# Designing a minibinder for a Celeribacter chaperone

The target is a type III secretion system chaperone from Celeribacter.

Target sequence: MKVLRGLRMLPSKDRHYSLPGMSMKHDTQFRGQVNTALEVVFAENVASFALDTDGLVTIGFEADGGEPVDVTLQADAQARTVLAWAEICRAHEAESRVILRALKMNFFALSPTGAFIAYDPARAALQLCYETGERVVRPEELDRFLGAFVAGVEAARRALREDVVPTSAPLAGEMGALLIRG

Starting binder: MDEPEEEIKEMLLMLLYLLAEFLRRRHRHDGDDDDDDDDEEYRRENQEEYEQDHDKFEEFEEMVEKQ

This is the structural model for those sequences.
């Protein structure tokens, strides 16, 4: 993402306001604080991780069950937030009932949290997203957040697949009676 | 193939897309206002946001643990 080609540029023409607010100082400090926390959390890792010039970094995790979880963090220094996101389902593999289940999870399971499921047309995927504030500038909280988020990705992947596979339980009972013979 | 099923799928995908844009717009607009607030009000709002973020994350952790 580039600022000059960004679709949502802040009004750069309004640079006549002279006093730096708390938000301007926190913007610069926030990204550096996130980078410091990343450095601490991954200090013993062979690879190091830091936000790029667009405020993005992608971290690969090995998850239980063997499927990797690639978590992308996007820092918004002005809002002092971090958006985490990771793929939970390919759009072309999802039937309408899977997508409806994702919507139901948004309203009934995820709405009291900072998490939500979104469609990412650029990647043709459903993403689990989590937006959190400045707590992740503390390394122990960043580590806790990443662990919980990865576990959430794994849970969401299971929930969407169970809706496809185990939702055939009543149909599987009827179809199972036919298939048991074979 | 089933054209009504594909139309429904596209509509549901659009809803998920719009949900993400809605949430992104909320955060960008909250940060884009003219900020002439006093330091005391700024600190109080930041404390409330921090506490809400913490409570939301605890809810997430609990949900994930229950699965």
């Amino acid at each position: 993402m580039k600022v000059l080609r960004g679709l949502r540029m802040l009004p750069s023409k309004d640079r006549h306001y002279s006093l730096p607010g708390m938000s301007m100082k926190h913007d610069t400090q926030f990204r550096g604080q996130v980078n410091t926390a990343l450095e601490v959390v991954f200090a013993e890792n062979v690879a190091s991780f830091a936000l790029d010039t667009d405020g993005l970094v992608t971290i690969g995790f090995e998850a239980d069950g063997g499927e990797p979880v690639d978590v992308t963090l996007q820092a918004d220094a002005q809002a002092r937030t971090v958006l985490a996101w990771a793929e939970i389902c390919r759009a072309h593999e999802a039937e309408s009932r899977v997508i409806l289940r994702a919507l139901k999870m948004n309203f009934f399971a995820l709405s009291p949290t900072g998490a939500f499921i979104a469609y990412d047309p650029a990647r043709a995927a459903l993403q689990l997203c989590y937006e959190t504030g400045e707590r992740v500038v503390r390394p122990e909280e960043l580590d806790r957040f990443l662990g919980a988020f990865v576990a959430g990705v794994e849970a969401a992947r299971r929930a969407l697949r169970e809706d496809v596979v185990p939702t055939s339980a009543p149909l599987a009972g009827e179809m199972g009676a036919l298939l048991i013979r074979g | 193939m089933d054209e009504p099923e594909e139309e429904i799928k596209e509509m549901l995908l659009m809803l998920l897309y719009l949900l993400a844009e809605f949430l992104r717009r909320r955060h960008r607009h909250d940060g884009d206002d003219d900020d002439d607030d006093d330091d005391e009000e700024y600190r109080r709002e930041n404390q409330e946001e921090y506490e809400q973020d913490h409570d939301k994350f605890e809810e997430f952790e609990e949900m994930v643990e229950k699965q």

All structures and binding effects here are computational predictions, not experimental measurements.

## Step 1: Positions 39 and 61

The variant with Asp39 to Leu and Glu61 to Gln is predicted to greatly underperform the starting binder. Asp39, in a loop, makes no lasting target contact, while Glu61, in helix 2, forms a salt bridge with target Arg144. The variant cannot be placed reliably on the target. Losing the charge pair is a plausible cause, but the replacements are not separated. The start remains the current lead.

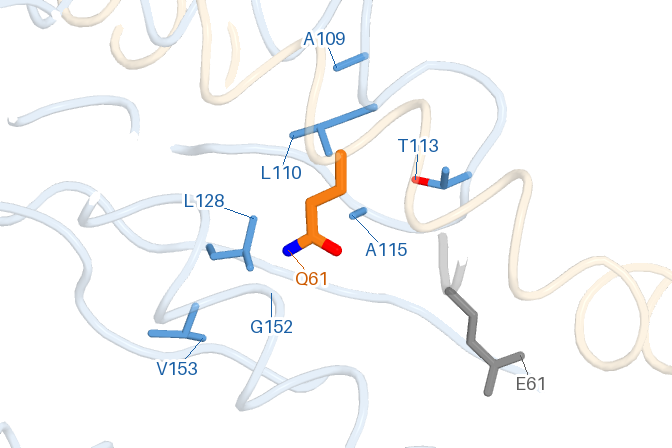
Glu61 to Gln, overlaid on the earlier pose, with the old side chain gray, the new one orange and target residues, including Leu110 and Thr113, blue. These views use one predicted model apiece and draw its polar contacts as dashes; the text goes by what most predictions agree on, which may be fewer bonds.

## Step 2: Positions 20 and 26

Modeled with the target, the variant with Ala20 to Gly and Arg26 to Val is seemingly a stronger binder. In helix 1, Ala20 rests against target Ala118, whereas glycine only grazes that residue and target Phe116. Position 26 has no stable partner before or after. These contacts do not explain the gain. Both replacements enter the current lead.

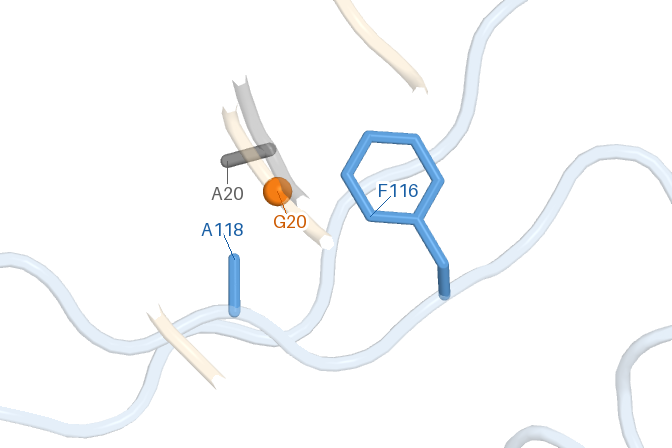
Ala20 to Gly, beside target Phe116 and Ala118.

## Step 3: Positions 60 and 63

With Phe60 to Leu and Met63 to Leu, predicted binding deteriorates sharply. In helix 2, Phe60 nestles among target Thr113, Ala115, Tyr130, Ala148 and Phe149, and Met63 meets target Ala109 and Leu110. Afterward the binder shifts, leaving Leu60 against target Leu100 and Leu63 without a regular partner. The shorter leucines may be unable to fill the same space. Neither is kept.

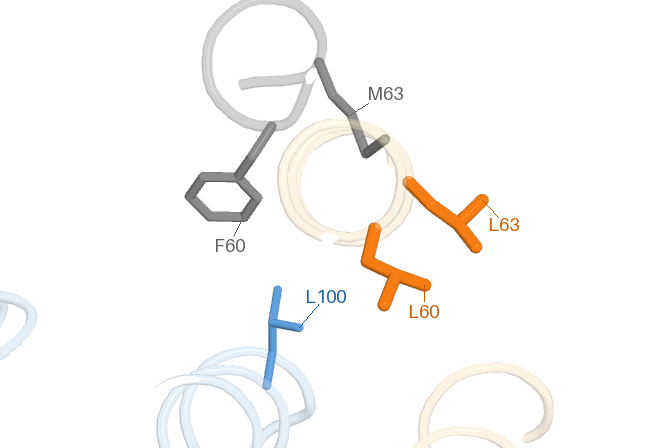
Phe60 to Leu and Met63 to Leu, with target Leu100 and the old binder overlaid on the new pose.

## Step 4: Positions 12 and 16

What is modeled here is Leu12 to Phe with Leu16 to Val, and it appears to impair binding severely. Both helix 1 leucines lie against target Ile99 and Leu103, and Leu16 also reaches target Ile117, Tyr119 and Leu126. No dependable complex emerges for the variant. Phenylalanine may crowd this hydrophobic patch, or valine, shorter and less suited to helices, may underfill it. The leucines stay.

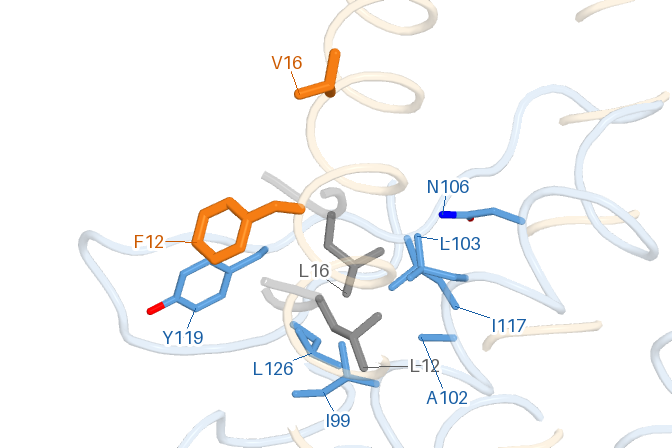
Leu12 to Phe and Leu16 to Val, overlaid on the earlier pose, near target Ile99, Leu103 and Tyr119.

## Step 5: Position 53

Asp53 to Leu on the binder: predicted binding is up against the current lead. Asp53 hydrogen-bonds to target Thr132 and the backbone of target Gly133, and forms a salt bridge with target Arg135. Leucine gives these up and only brushes target Phe107.

The binder also moves. Its Lys9 gains a hydrogen bond to the backbone of target His92, Leu23 meets target Asn106, and His27 meets target Gly114, although other contacts go, including Tyr50 with target Arg135. Removing the aspartate may free the binder to settle better overall, so a residue rich in polar contacts is not necessarily an asset. Leu53 is kept.

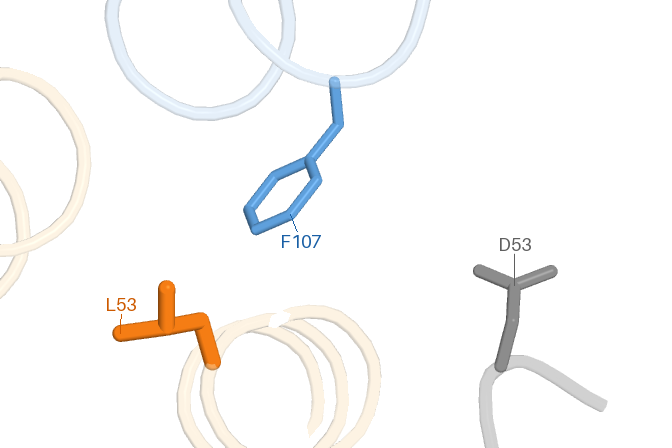
Asp53 to Leu, near target Phe107, with the old binder overlaid on the new pose.

## Step 6: Positions 30 and 49

The variant with Asp30 to Ile and Glu49 to Ile is predicted to underperform the current lead by a wide margin. Neither original residue engages the target consistently, so lost contacts do not explain why the variant has no convincing placement. The pair is dropped.

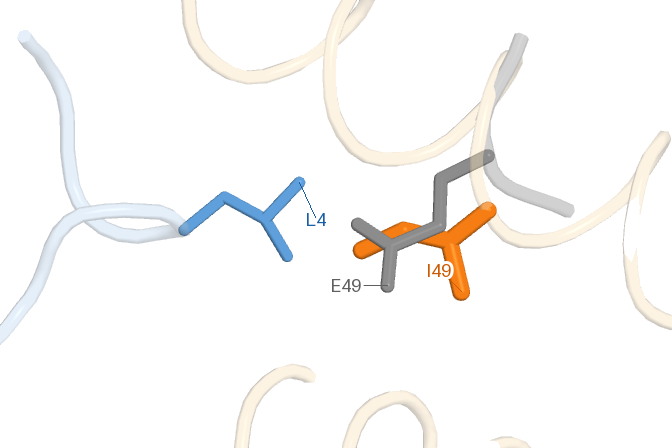
Glu49 to Ile, overlaid on the earlier pose, with target Leu4.

## Step 7: Position 49

Modeled in the complex, the variant with Glu49 to Ile alone is seemingly no different as a binder. Neither side chain at this helix 2 position holds on to the target. This replacement by itself therefore does not account for step 6. The current lead stands.

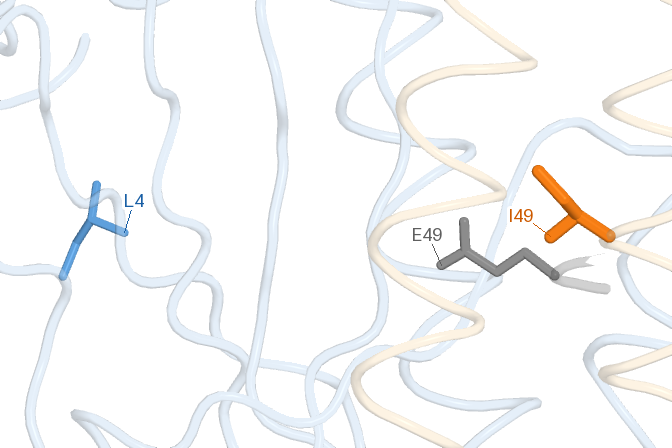
Glu49 to Ile, with target Leu4.

## Step 8: Positions 41 and 53

With Glu41 to Lys and Leu53 to Glu, binding is expected to deteriorate greatly. Position 41 has no lasting contact either way. Position 53 trades light contact with target Phe107 for light contact with target Gly133 and Arg135. As the binder shifts, its Phe57 returns to target Tyr130 and Arg144, partners it has in the starting design, while Leu16 loses target Ala102 and Leu19 loses target Phe107.

Together with step 5, this suggests that an acid at position 53 draws helix 2 toward a less favorable arrangement, although Lys41 may contribute. Neither replacement is kept.

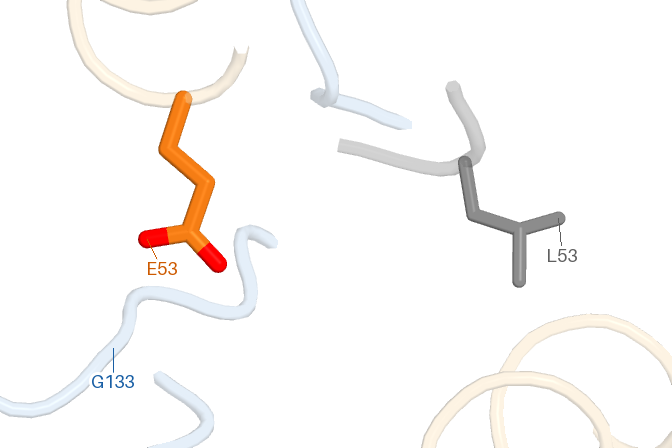
Leu53 to Glu, near target Gly133, with the old binder overlaid on the new pose.

## Step 9: Positions 22 and 39

This model tests Phe22 to Tyr with Asp39 to His, which appears to leave binding unaffected. Neither position has a persistent target partner before or after, which may be why an added hydroxyl and a lost loop charge matter little. The current lead is unchanged.

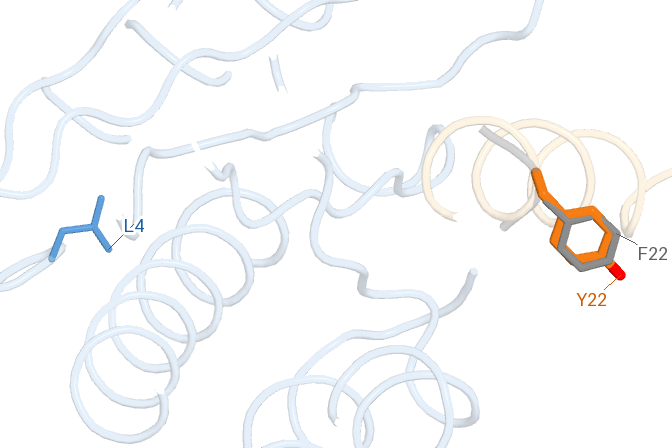
Phe22 to Tyr, with target Leu4.

## Step 10: Positions 23 and 49

Leu23 to His and Glu49 to Arg on the binder: computed binding is far down against the current lead. Leu23 sits against target Asn106 and Phe116, and histidine retains only the latter. Position 49 stays unengaged. The binder moves and makes some new contacts, but its His27 leaves target Gly114 and its Arg28 loses a salt bridge with target Glu131. A polar ring may suit this spot less well than leucine, though Arg49 cannot be excluded as a cause. Both are discarded.

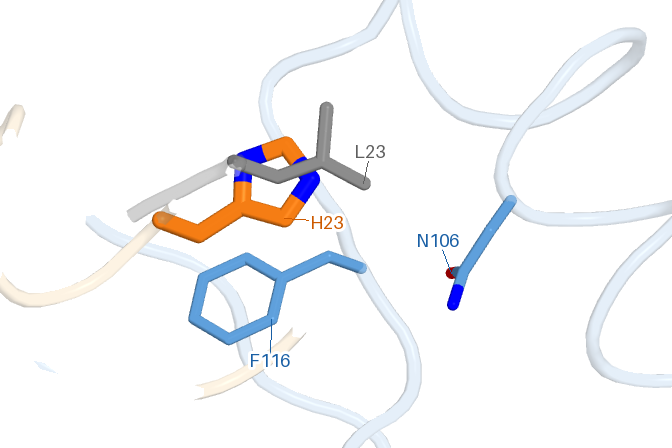
Leu23 to His, beside target Asn106 and Phe116.

## Step 11: Position 30

The Asp30 to Ile variant's predicted binding parallels that of the current lead. Neither residue makes a sustained target contact, and Asp30 stays. Each replacement from step 6 is thus tolerated alone, although the pair is not: effects need not add up.

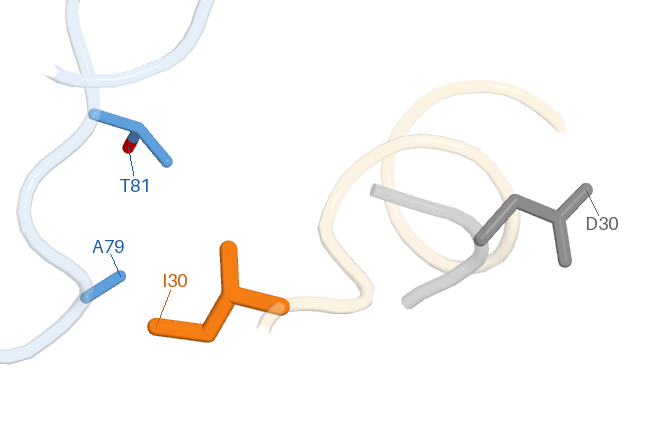
Asp30 to Ile, near target Ala79 and Thr81, with the old binder overlaid on the new pose.

## Step 12: Positions 6 and 31

Modeled with the target, the variant with Glu6 to Lys and Gly31 to Ile is seemingly a stronger binder. Position 6 has no regular contact in either form. Gly31 has none either, but isoleucine leans on target Glu131 and Thr132, and the binder repositions. Added packing at this end of helix 1 is a plausible explanation, though the charge reversal at position 6 could also help. Both join the current lead.

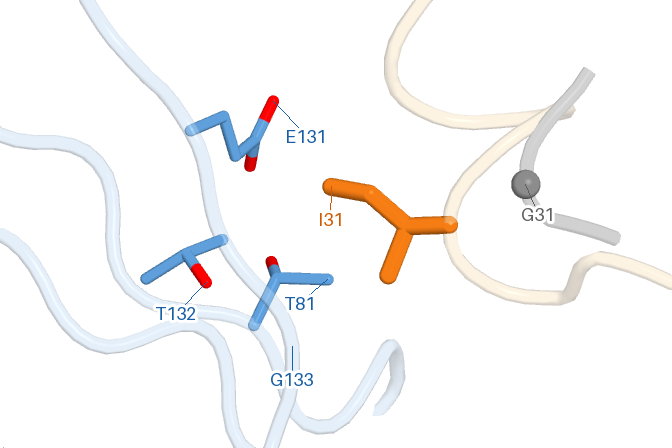
Gly31 to Ile, with target Thr81, Glu131, Thr132 and Gly133.

## Step 13: Position 13

For the Leu13 to Glu variant, predicted binding deteriorates severely. Leu13 covers target Ile99 and Tyr119, and with glutamate no trustworthy bound arrangement is found. The likely reason is that a carboxylate is costly to strip of water and bury against a hydrophobic surface. Leu13 stays.

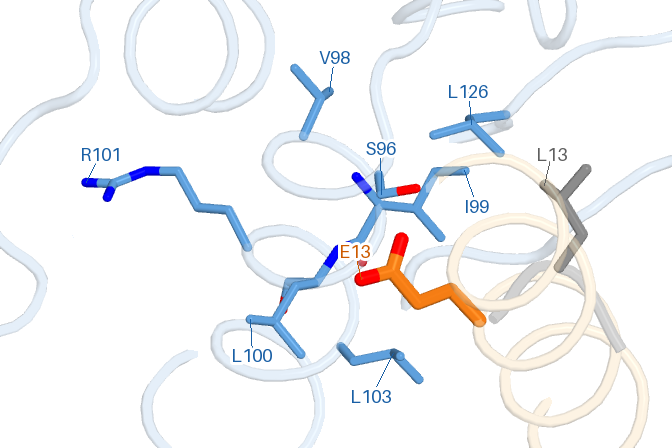
Leu13 to Glu, overlaid on the earlier pose, near target Ile99, Leu100 and Leu103.

## Step 14: Position 54

What is modeled here is His54 to Phe, and it appears to leave binding about the same. Both rings lie against target Phe107 and Phe108, so histidine may already supply the useful packing. His54 remains.

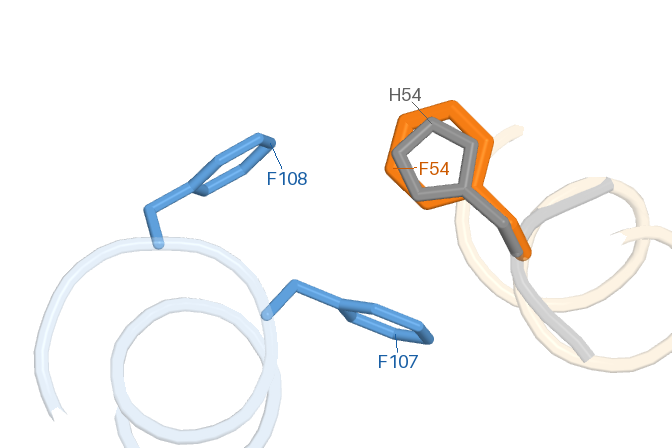
His54 to Phe, beside target Phe107 and Phe108.

## Step 15: Position 4

Pro4 to Glu on the binder: predicted binding is flat against the current lead. The binder shifts, but neither residue, near the start of helix 1, forms a lasting target contact. The replacement is not carried forward.

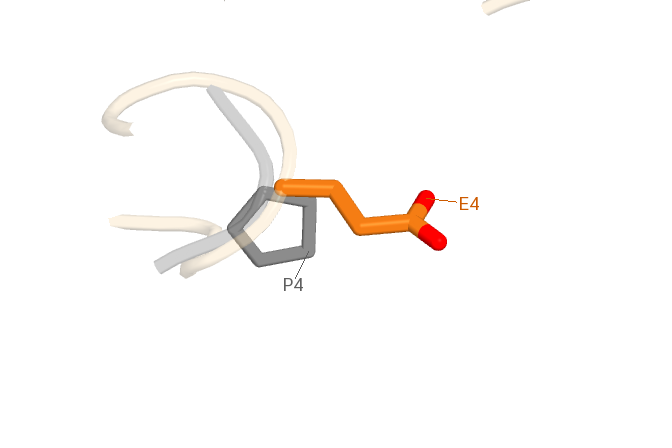
Pro4 to Glu, with no target residue near enough to show.

## Step 16: Positions 22 and 54

With Phe22 to Tyr and His54 to Phe, computed binding parallels that of the current lead. As in steps 9 and 14, position 22 has no stable partner and position 54 keeps target Phe107 and Phe108. Neither replacement is adopted.

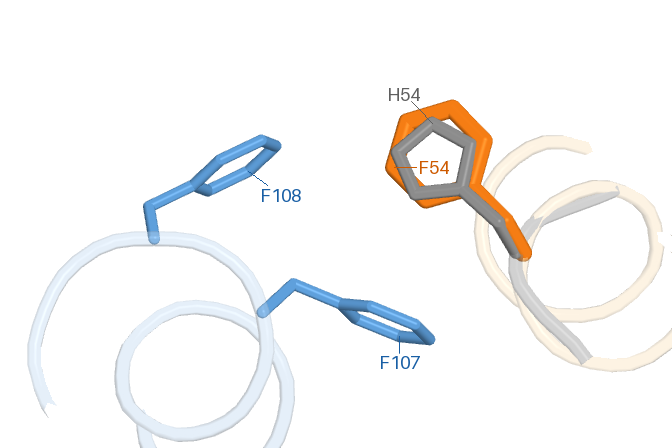
His54 to Phe in the double variant, with target Phe107 and Phe108.

## What the target wants from a binder

The best design comes from step 12 and carries Glu6 to Lys, Ala20 to Gly, Arg26 to Val, Gly31 to Ile and Asp53 to Leu. It is predicted to bind far better than the start, with a confidently modeled interface.

Final binder: MDEPEKEIKEMLLMLLYLLGEFLRRVHRHDIDDDDDDDDEEYRRENQEEYEQLHDKFEEFEEMVEKQ

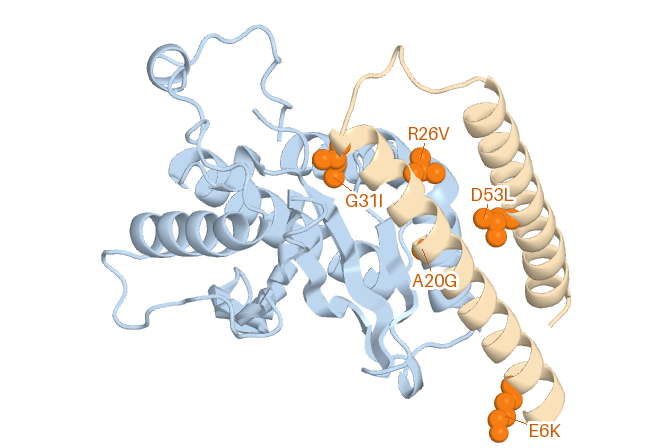
The final complex, with the target pale blue, the binder pale orange and side chains that differ from the start as orange spheres.

The predictions favor a hydrophobic face on binder helix 1. Leucines 12, 13, 15, 16, 19 and 23, with Tyr17, cover a target surface that includes Ile99, Leu103, Phe107, Phe116 and Tyr119. Basic side chains flank this face: Lys9 hydrogen-bonds to the target backbone at Ala91, His92 and Ala94, Arg24 and Arg28 pair with target Glu131, and Arg28 also pairs with target Asp76. The binder's His27 and Ile31 extend the packing.

On helix 2, the models favor leucine over an acid at position 53. Rings at 50, 54 and 57 gather around target Phe107 and Phe108, with either histidine or phenylalanine serving at 54. Glu61 pairs with target Lys104, and Val64 meets target Leu100.

The clearest thing to avoid is an acid at binder position 13. Paired replacements also caution against resizing Leu12 and Leu16 together or making Leu23 polar. Positions without target contacts often tolerate change, but isoleucines at both 30 and 49 are predicted to be very costly, so combinations need their own evaluation.